Client: The target is an NlpC/P60 domain-containing protein from Eurotiomycetidae: MKLLIAALFTTLASARTLHARNSTVGQQILDTALTASGVPYAWGGGDCAGPTGDQPPYDYGDVGYDCSGLVCWAVCQVTGRDLFTEGLRVTSSMYCADEATLGYKKYPYEERQAGDAVFFGGECSCADSSSIHHVGLMMDSGDRMWNAPNDRVNAVQENSIEGFGETPCPYVIRFT

The starting minibinder is: NKKVENLAANITDSMRRRLPKIDFDKNKERIVSFLMGFFKISEEDAQEVYDRLKAAKEEIKAAQ

Computed backbone of the complex, before any changes:
């Protein structure tokens, strides 16, 4: 009887303590974004407070995220920083901001890890950034990303990067 | 032009289900203003994105 009670308390305490010690800001951002599983896609959807309706005039009752709105929301929830009000709301502005403006470091895609923002869009050139159009959060150092893909899928979900149909941009953003 | 083409193509691709529901004529000024502020582009470029999105709506409807 006493051994079972002691083992149970020890297991619960160890799990909570270990998780807290190992959780990076990037992992916390990813974990926050994971709670949005299945949330619909919305035109310009998402701010610091959560999912938002379609931007006017598109108030068709859809409440959700677009790709960069999900990231902005998750970053705000964990760090308190509102990328939207700082002009870093759209995918291209986020990817192409210099590190001083962005406040975060960029790393080669090959060094990607869980919680990093991964980007897509043609040549990924910041001299002409208009093609940079999609962002997700790496779920690990491999091929899995968490994202709001489009209104056909219409759900925040995991996608395979290799199966996404575009080459990821050469840099990721790490939120610490 | 390439900037406008990319923006219009990317918006169309992400919003194919919703584009046919938009009343572009009634909402022209609101759409152009949103595009200018959200993407930080000129009124001239935003007007061209608007025109391309309106054309994309008609192409999607015709393909149904």
């Amino acid at each position: 009887m006493k051994l079972l009670i002691a083992a149970l308390f020890t297991t619960l305490a160890s799990a909570r303590t270990l998780h807290a010690r190992n959780s990076t800001v990037g992992q916390q951002i990813l974990d926050t974004a994971l709670t949005a599983s299945g949330v619909p896609y919305a035109w310009g959807g998402g701010d610091c407070a959560g999912p938002t309706g379609d931007q006017p005039p598109y108030d068709y009752g859809d409440v959700g995220y677009d790709c960069s709105g999900l990231v902005c929301w998750a970053v705000c929830q964990v760090t308190g920083r509102d990328l939207f009000t700082e002009g870093l709301r759209v995918t291209s502005s986020m990817y192409c901001a210099d590190e001083a403006t962005l406040g975060y470091k960029k790393y080669p895609y090959e060094e990607r890890q869980a919680g990093d923002a991964v980007f897509f869009g043609g040549e990924c050139s910041c001299a002409d950034s208009s093609s940079i159009h999609h962002v997700g959060l790496m779920m690990d150092s491999g091929d899995r990303m968490w994202n709001a893909p489009n209104d056909r899928v219409n759900a925040v979900q995991e996608n395979s990067i290799e199966g996404f149909g575009e080459t990821p941009c050469p840099y990721v953003i790490r939120f610490t | 032009n390439k900037k406008v083409e990319n923006l219009a193509a990317n918006i169309t691709d992400s919003m194919r289900r919703r584009l046919p529901k938009i009343d572009f004529d009634k909402n022209k000024e609101r759409i152009v203003s949103f595009l200018m502020g959200f993407f930080k582009i000129s009124e001239e470029d935003a007007q061209e994105v608007y025109d391309r999105l309106k054309a994309a709506k008609e192409e999607i409807k015709a393909a149904q």

Consultant: Every structure and binding outcome here is computed, not measured.

Client: Does changing the binder's serine 14 to lysine undermine what the starting design does well?

Consultant: No, it is predicted to build on it. Ser14, in the first helix, rests against the target's Tyr41 and forms a backbone hydrogen bond with Asp151. Lysine keeps both and adds hydrogen bonds to His134 and the backbone of Pro149, probably thanks to its longer reach. Lys14 is carried forward.

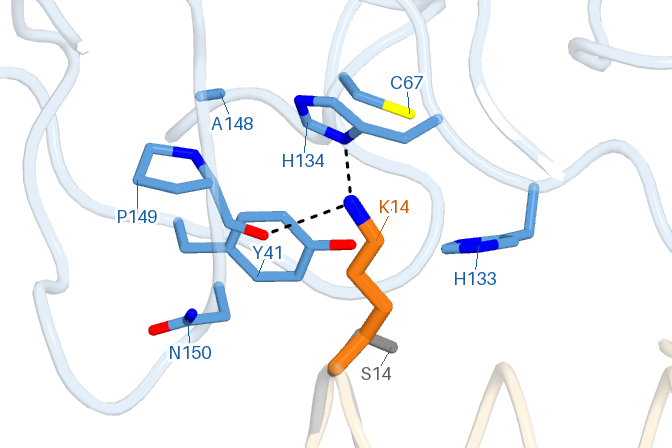
Serine 14 (gray) to lysine (orange), with the target's Tyr41, His134 and Pro149 in blue. These views use one predicted model apiece and draw its polar contacts as dashes; some don't hold up in repeat predictions, and the text doesn't count them.

Client: Does arginine 17 to glutamate give better affinity than the best design so far?

Consultant: No, predicted affinity is far poorer. Arg17, also in the first helix, hydrogen-bonds with the target's Asp151. Reversing the charge beside an aspartate may be unfavorable in this particular sequence, but the variant has no reliable placement, so the cause is uncertain.

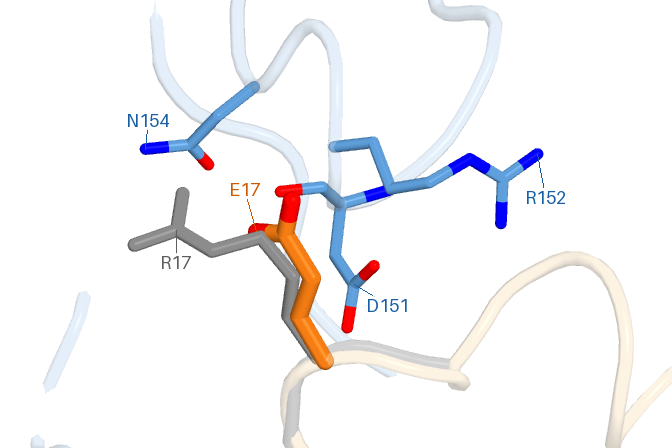
Arginine 17 to glutamate, overlaid on the earlier pose, near the target's Asp151 and Arg152.

Client: How does phenylalanine 38 to glutamine look for binding?

Consultant: Poor; modelled binding deteriorates sharply. From the second helix, Phe38 lies against the target's Gly44, Arg89 and Val90. Glutamine only grazes Val90, and the binder's Phe39 loses its hold there too. This patch seems to need a broad, nonpolar side chain.

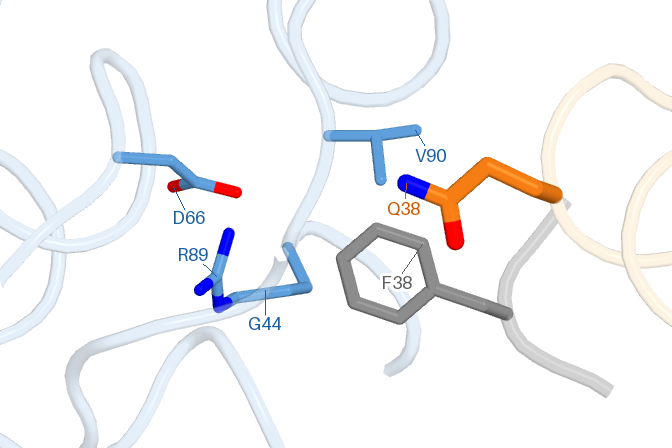
Phenylalanine 38 to glutamine beside the target's Gly44, Arg89 and Val90.

Client: Should a variant with lysine 14 to glutamate and arginine 17 to tyrosine bind worse than the best design so far?

Consultant: Yes, it is expected to bind far worse, with no dependable pose. Glutamate cannot donate the hydrogen bond that Lys14 offers the target's Pro149 backbone, and tyrosine replaces the arginine that bonds with Asp151. Either could be responsible.

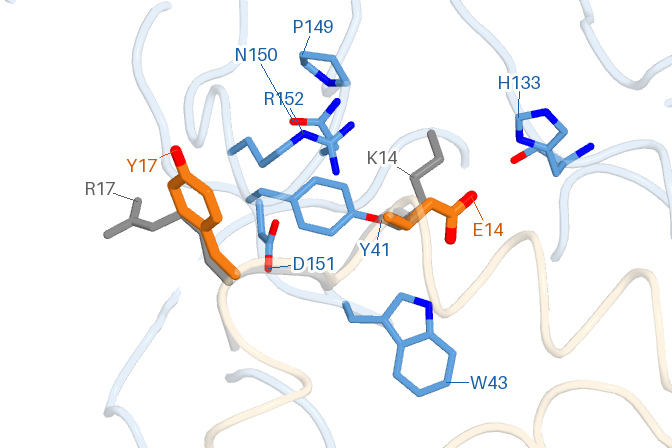
Lysine 14 to glutamate and arginine 17 to tyrosine near the target's Tyr41, Pro149 and Asp151.

Client: Say whether lysine 2 to glutamate, with arginine 17 to methionine, raises binding.

Consultant: It doesn't; predicted binding falls steeply, and the placement becomes uncertain. Lys2, at the start of the first helix, only brushes the target's Asp128 and Ser130, while Arg17 bonds with Asp151. Both changes remove positive charge near an aspartate, but their effects cannot be separated.

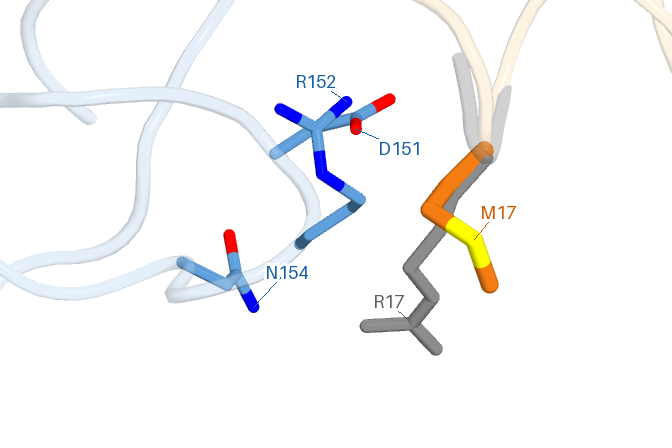
Arginine 17 to methionine, overlaid on the earlier pose, near the target's Asp151 and Arg152.

Client: Does isoleucine 22 to valine undermine the best design so far?

Consultant: No, the model has it improving binding. Ile22, in the loop after the first helix, touches the target's Tyr58. Valine keeps that contact and also meets Pro57, so the smaller side chain may nestle closer to this target loop. Val22 joins Lys14.

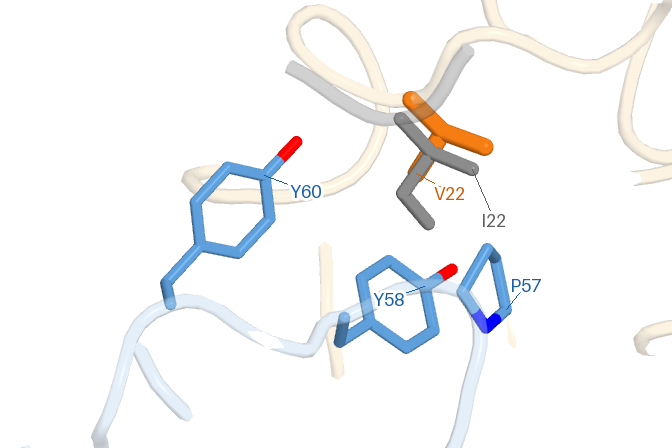
Isoleucine 22 to valine beside the target's Pro57 and Tyr58.

Client: Do lysine 2 to leucine and phenylalanine 34 to proline together give better affinity?

Consultant: No, computed affinity is much poorer. Lys2 is marginal to the interface, whereas Phe34 leans on the target's Trp43 and Gln55. Neither replacement keeps a stable contact. Proline removes the aromatic ring and may bend the second helix, making it the likelier cause, though it is not tested alone.

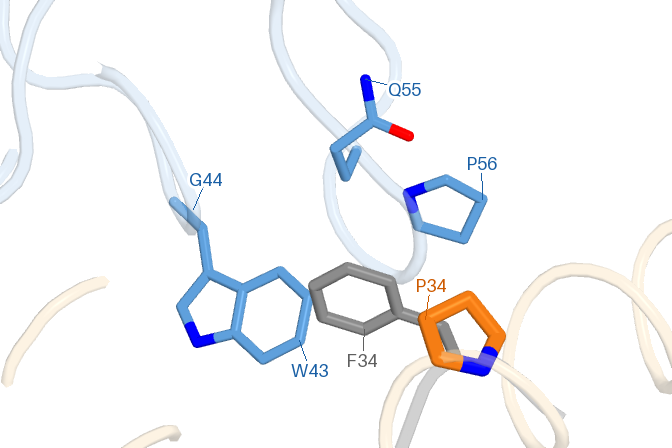
Phenylalanine 34 to proline near the target's Trp43 and Gln55.

Client: How does lysine 14 to arginine look for binding?

Consultant: Poor; predicted binding drops a long way. Arginine preserves the contacts with the target's Tyr41, Pro149 and Asp151, but rests against His134 without hydrogen-bonding to it. Positive charge alone is apparently not enough: lysine's compact tip may fit where arginine's wide, flat one does not.

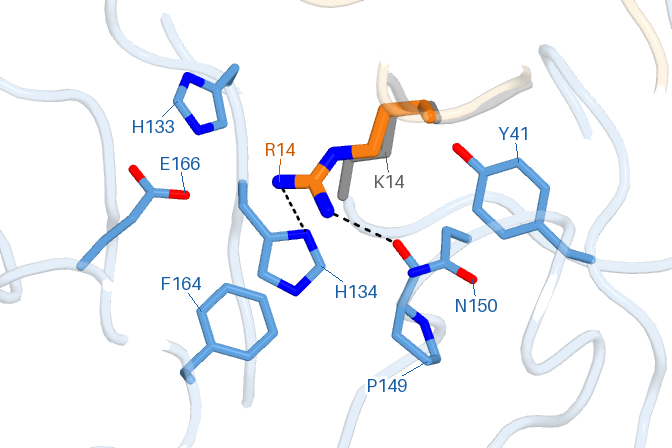
Lysine 14 to arginine among the target's Tyr41, His134 and Pro149.

Client: We are choosing designs to keep, so should leucine 19 to alanine bind worse than the best design so far?

Consultant: Yes, far worse in the prediction. Leu19, late in the first helix, just grazes the target's Tyr58, and alanine just grazes Tyr60. Yet the binder shifts: its Asn10 leaves the target's His133, and its Asp13 loses a salt bridge with Arg152. Leucine's bulk may help hold the binder in shape.

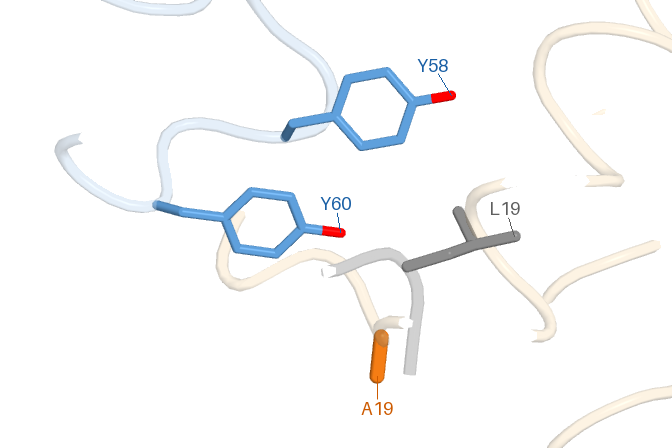
Leucine 19 to alanine near the target's Tyr58 and Tyr60.

Client: Say whether lysine 3 to leucine, with arginine 18 to valine, raises binding.

Consultant: It doesn't; modelled binding is much lower, and no trustworthy pose emerges. In the first helix, Lys3 touches the target's Ser130, while Arg18 lies against Tyr58 and Tyr60, forms a salt bridge with Asp62 and bonds to Asp151. Short, uncharged valine cannot make that salt bridge, although the change at position 3 may contribute too.

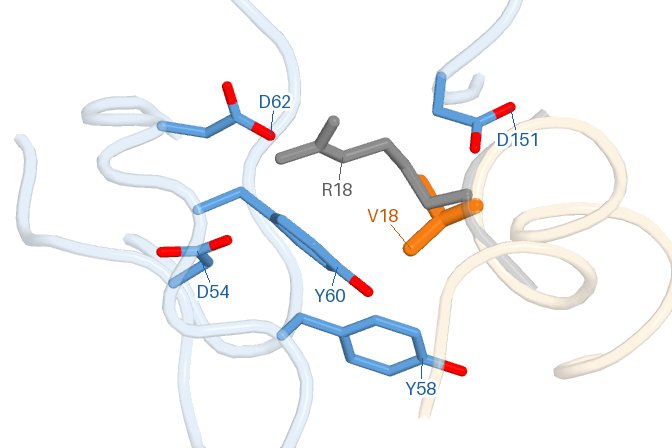
Arginine 18 to valine, overlaid on the earlier pose, near the target's Tyr60, Asp62 and Asp151.

Client: Does methionine 15 to glycine undermine the best design so far?

Consultant: Yes, it is predicted to weaken binding. From the first helix, Met15 presses against the target's Tyr41, Trp43, Tyr58 and Asp151, while glycine only brushes Asp151. The binder's Ile11 gains a backbone hydrogen bond to Tyr58, but its Asn6 and Asp13 lose hydrogen bonds to Ser130 and Arg152. In this sequence, the gains apparently fall short of the losses.

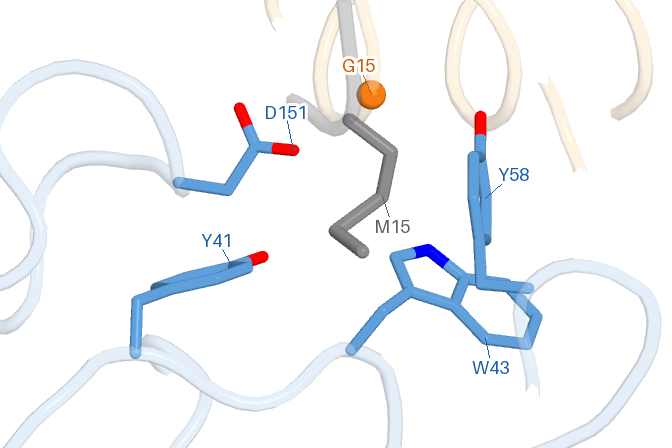
Methionine 15 to glycine near the target's Tyr41, Trp43, Tyr58 and Asp151.

Client: Does arginine 18 to methionine give better affinity?

Consultant: No, expected affinity is far poorer. Methionine retains none of arginine's steady contacts, including the salt bridge to the target's Asp62, and the binder shifts. This change comes alone, so position 18 itself matters, probably because that acidic patch needs positive charge as well as length.

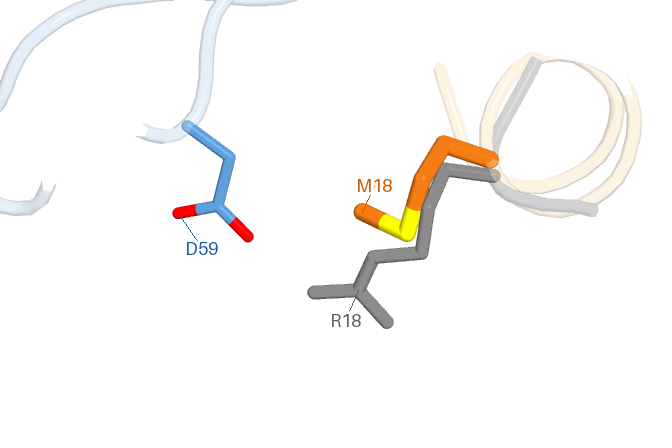
Arginine 18 to methionine near the target's Asp59, with the old binder overlaid on the new pose.

Client: How does methionine 15 to glycine, combined with arginine 17 to glutamate, look for binding?

Consultant: Promising: predicted binding improves, although each change alone was harmful in an earlier step. Gly15 gives up methionine's packing, but the binder's Ile11 gains contact with the target's Pro57 and a backbone hydrogen bond to Tyr58. Glu17 keeps its backbone bond to Asp151 and now lies against that residue and Arg152. Perhaps removing bulk lets the helix settle where glutamate suits the nearby positive charge. Both changes are kept, and the credit belongs to the pair.

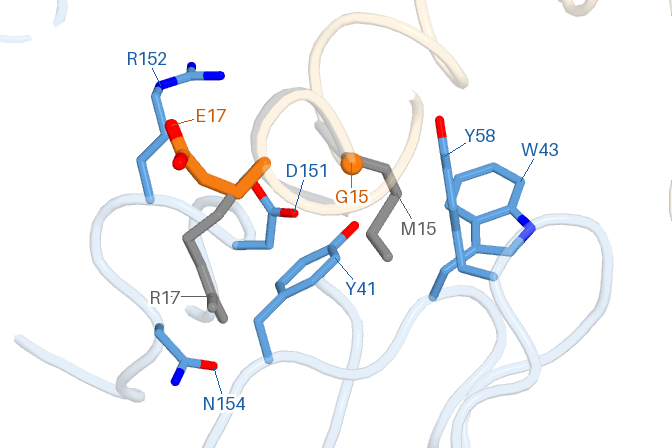
Methionine 15 to glycine and arginine 17 to glutamate near the target's Tyr58, Asp151 and Arg152.

Client: Should threonine 12 to serine bind worse than the best design so far?

Consultant: Yes, it is predicted to bind far worse, with no convincing placement. Thr12, in the first helix, makes only glancing contact with the target's Tyr58, so the contacts do not explain why losing a methyl group costs so much.

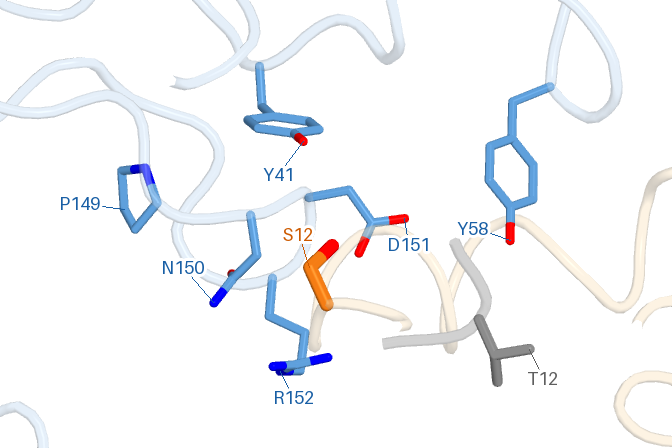
Threonine 12 to serine, overlaid on the earlier pose, near the target's Tyr41 and Tyr58.

Client: Say whether asparagine 6 to aspartate, with phenylalanine 39 to histidine, raises binding.

Consultant: It doesn't; computed binding drops sharply, and the pose is unresolved. Asn6, in the first helix, hydrogen-bonds to the target's Ser130 and touches Ser131. Phe39, in the second, sits against Trp43 and Val90. Aspartate lacks asparagine's donor group and histidine is more polar than phenylalanine, so either could hurt.

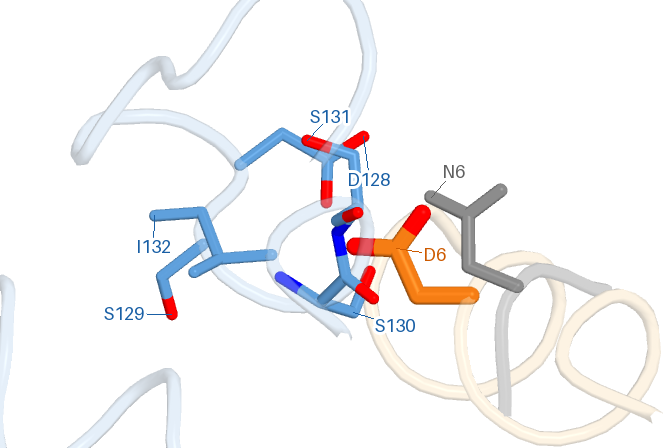
Asparagine 6 to aspartate, overlaid on the earlier pose, near the target's Asp128, Ser130 and Ser131.

Client: Does asparagine 27 to lysine undermine the best design so far?

Consultant: No, it is predicted to strengthen binding. Asn27, in the second helix, has no lasting target contact at this stage. Lysine forms a salt bridge with the target's Asp59 and a hydrogen bond to the backbone of Pro57, which plausibly outweigh the binder's Val22 losing touch with Tyr60. Lys27 is kept.

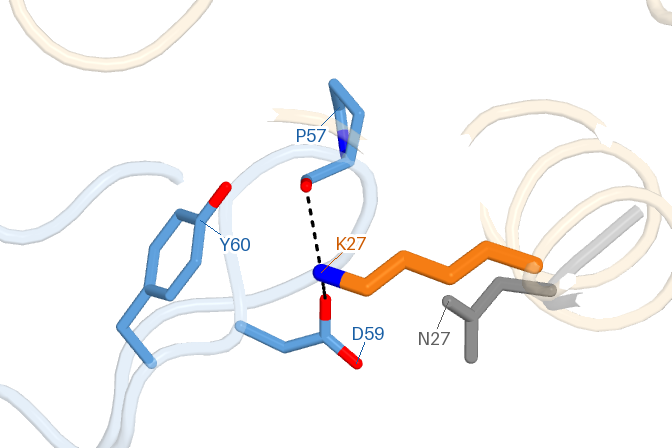
Asparagine 27 to lysine beside the target's Pro57 and Asp59.

Client: Which design is best overall?

Consultant: The one carrying Lys14, Gly15, Glu17, Val22 and Lys27, which has a confidently modelled interface and is predicted to bind far better than the start: NKKVENLAANITDKGRERLPKVDFDKKKERIVSFLMGFFKISEEDAQEVYDRLKAAKEEIKAAQ

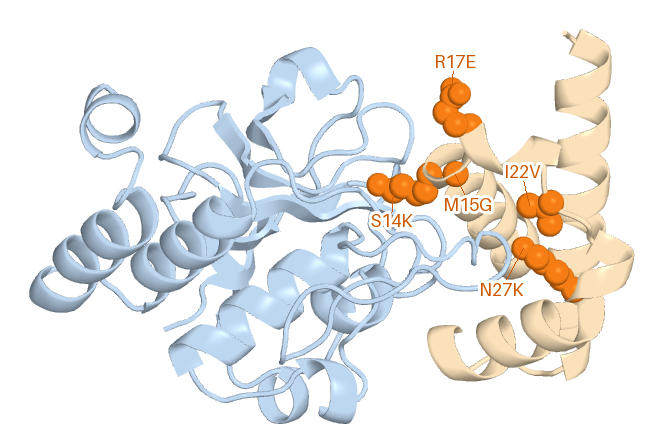
The final complex, with the target pale blue, the binder pale orange and the side chains that differ from the start as orange spheres.

Client: What does this target want from a binder?

Consultant: The predictions favor long, positive side chains at particular binder positions: lysine at 14 for the target's His134 and Pro149 backbone, arginine at 18 for Asp62 and Asp151, and lysine at 27 for Asp59. They favor nonpolar packing elsewhere, with valine at 22 against Pro57 and Tyr58, and phenylalanine at 38 against Arg89 and Val90. Phe34 and Phe39 also pack against the target, though neither is changed alone.

They argue against arginine at 14, an uncharged residue at 18, a polar one at 38, and trimming Thr12 or Leu19, however slight their contacts look. Glycine at 15 and glutamate at 17 are favored as a pair, so avoid introducing either without the other.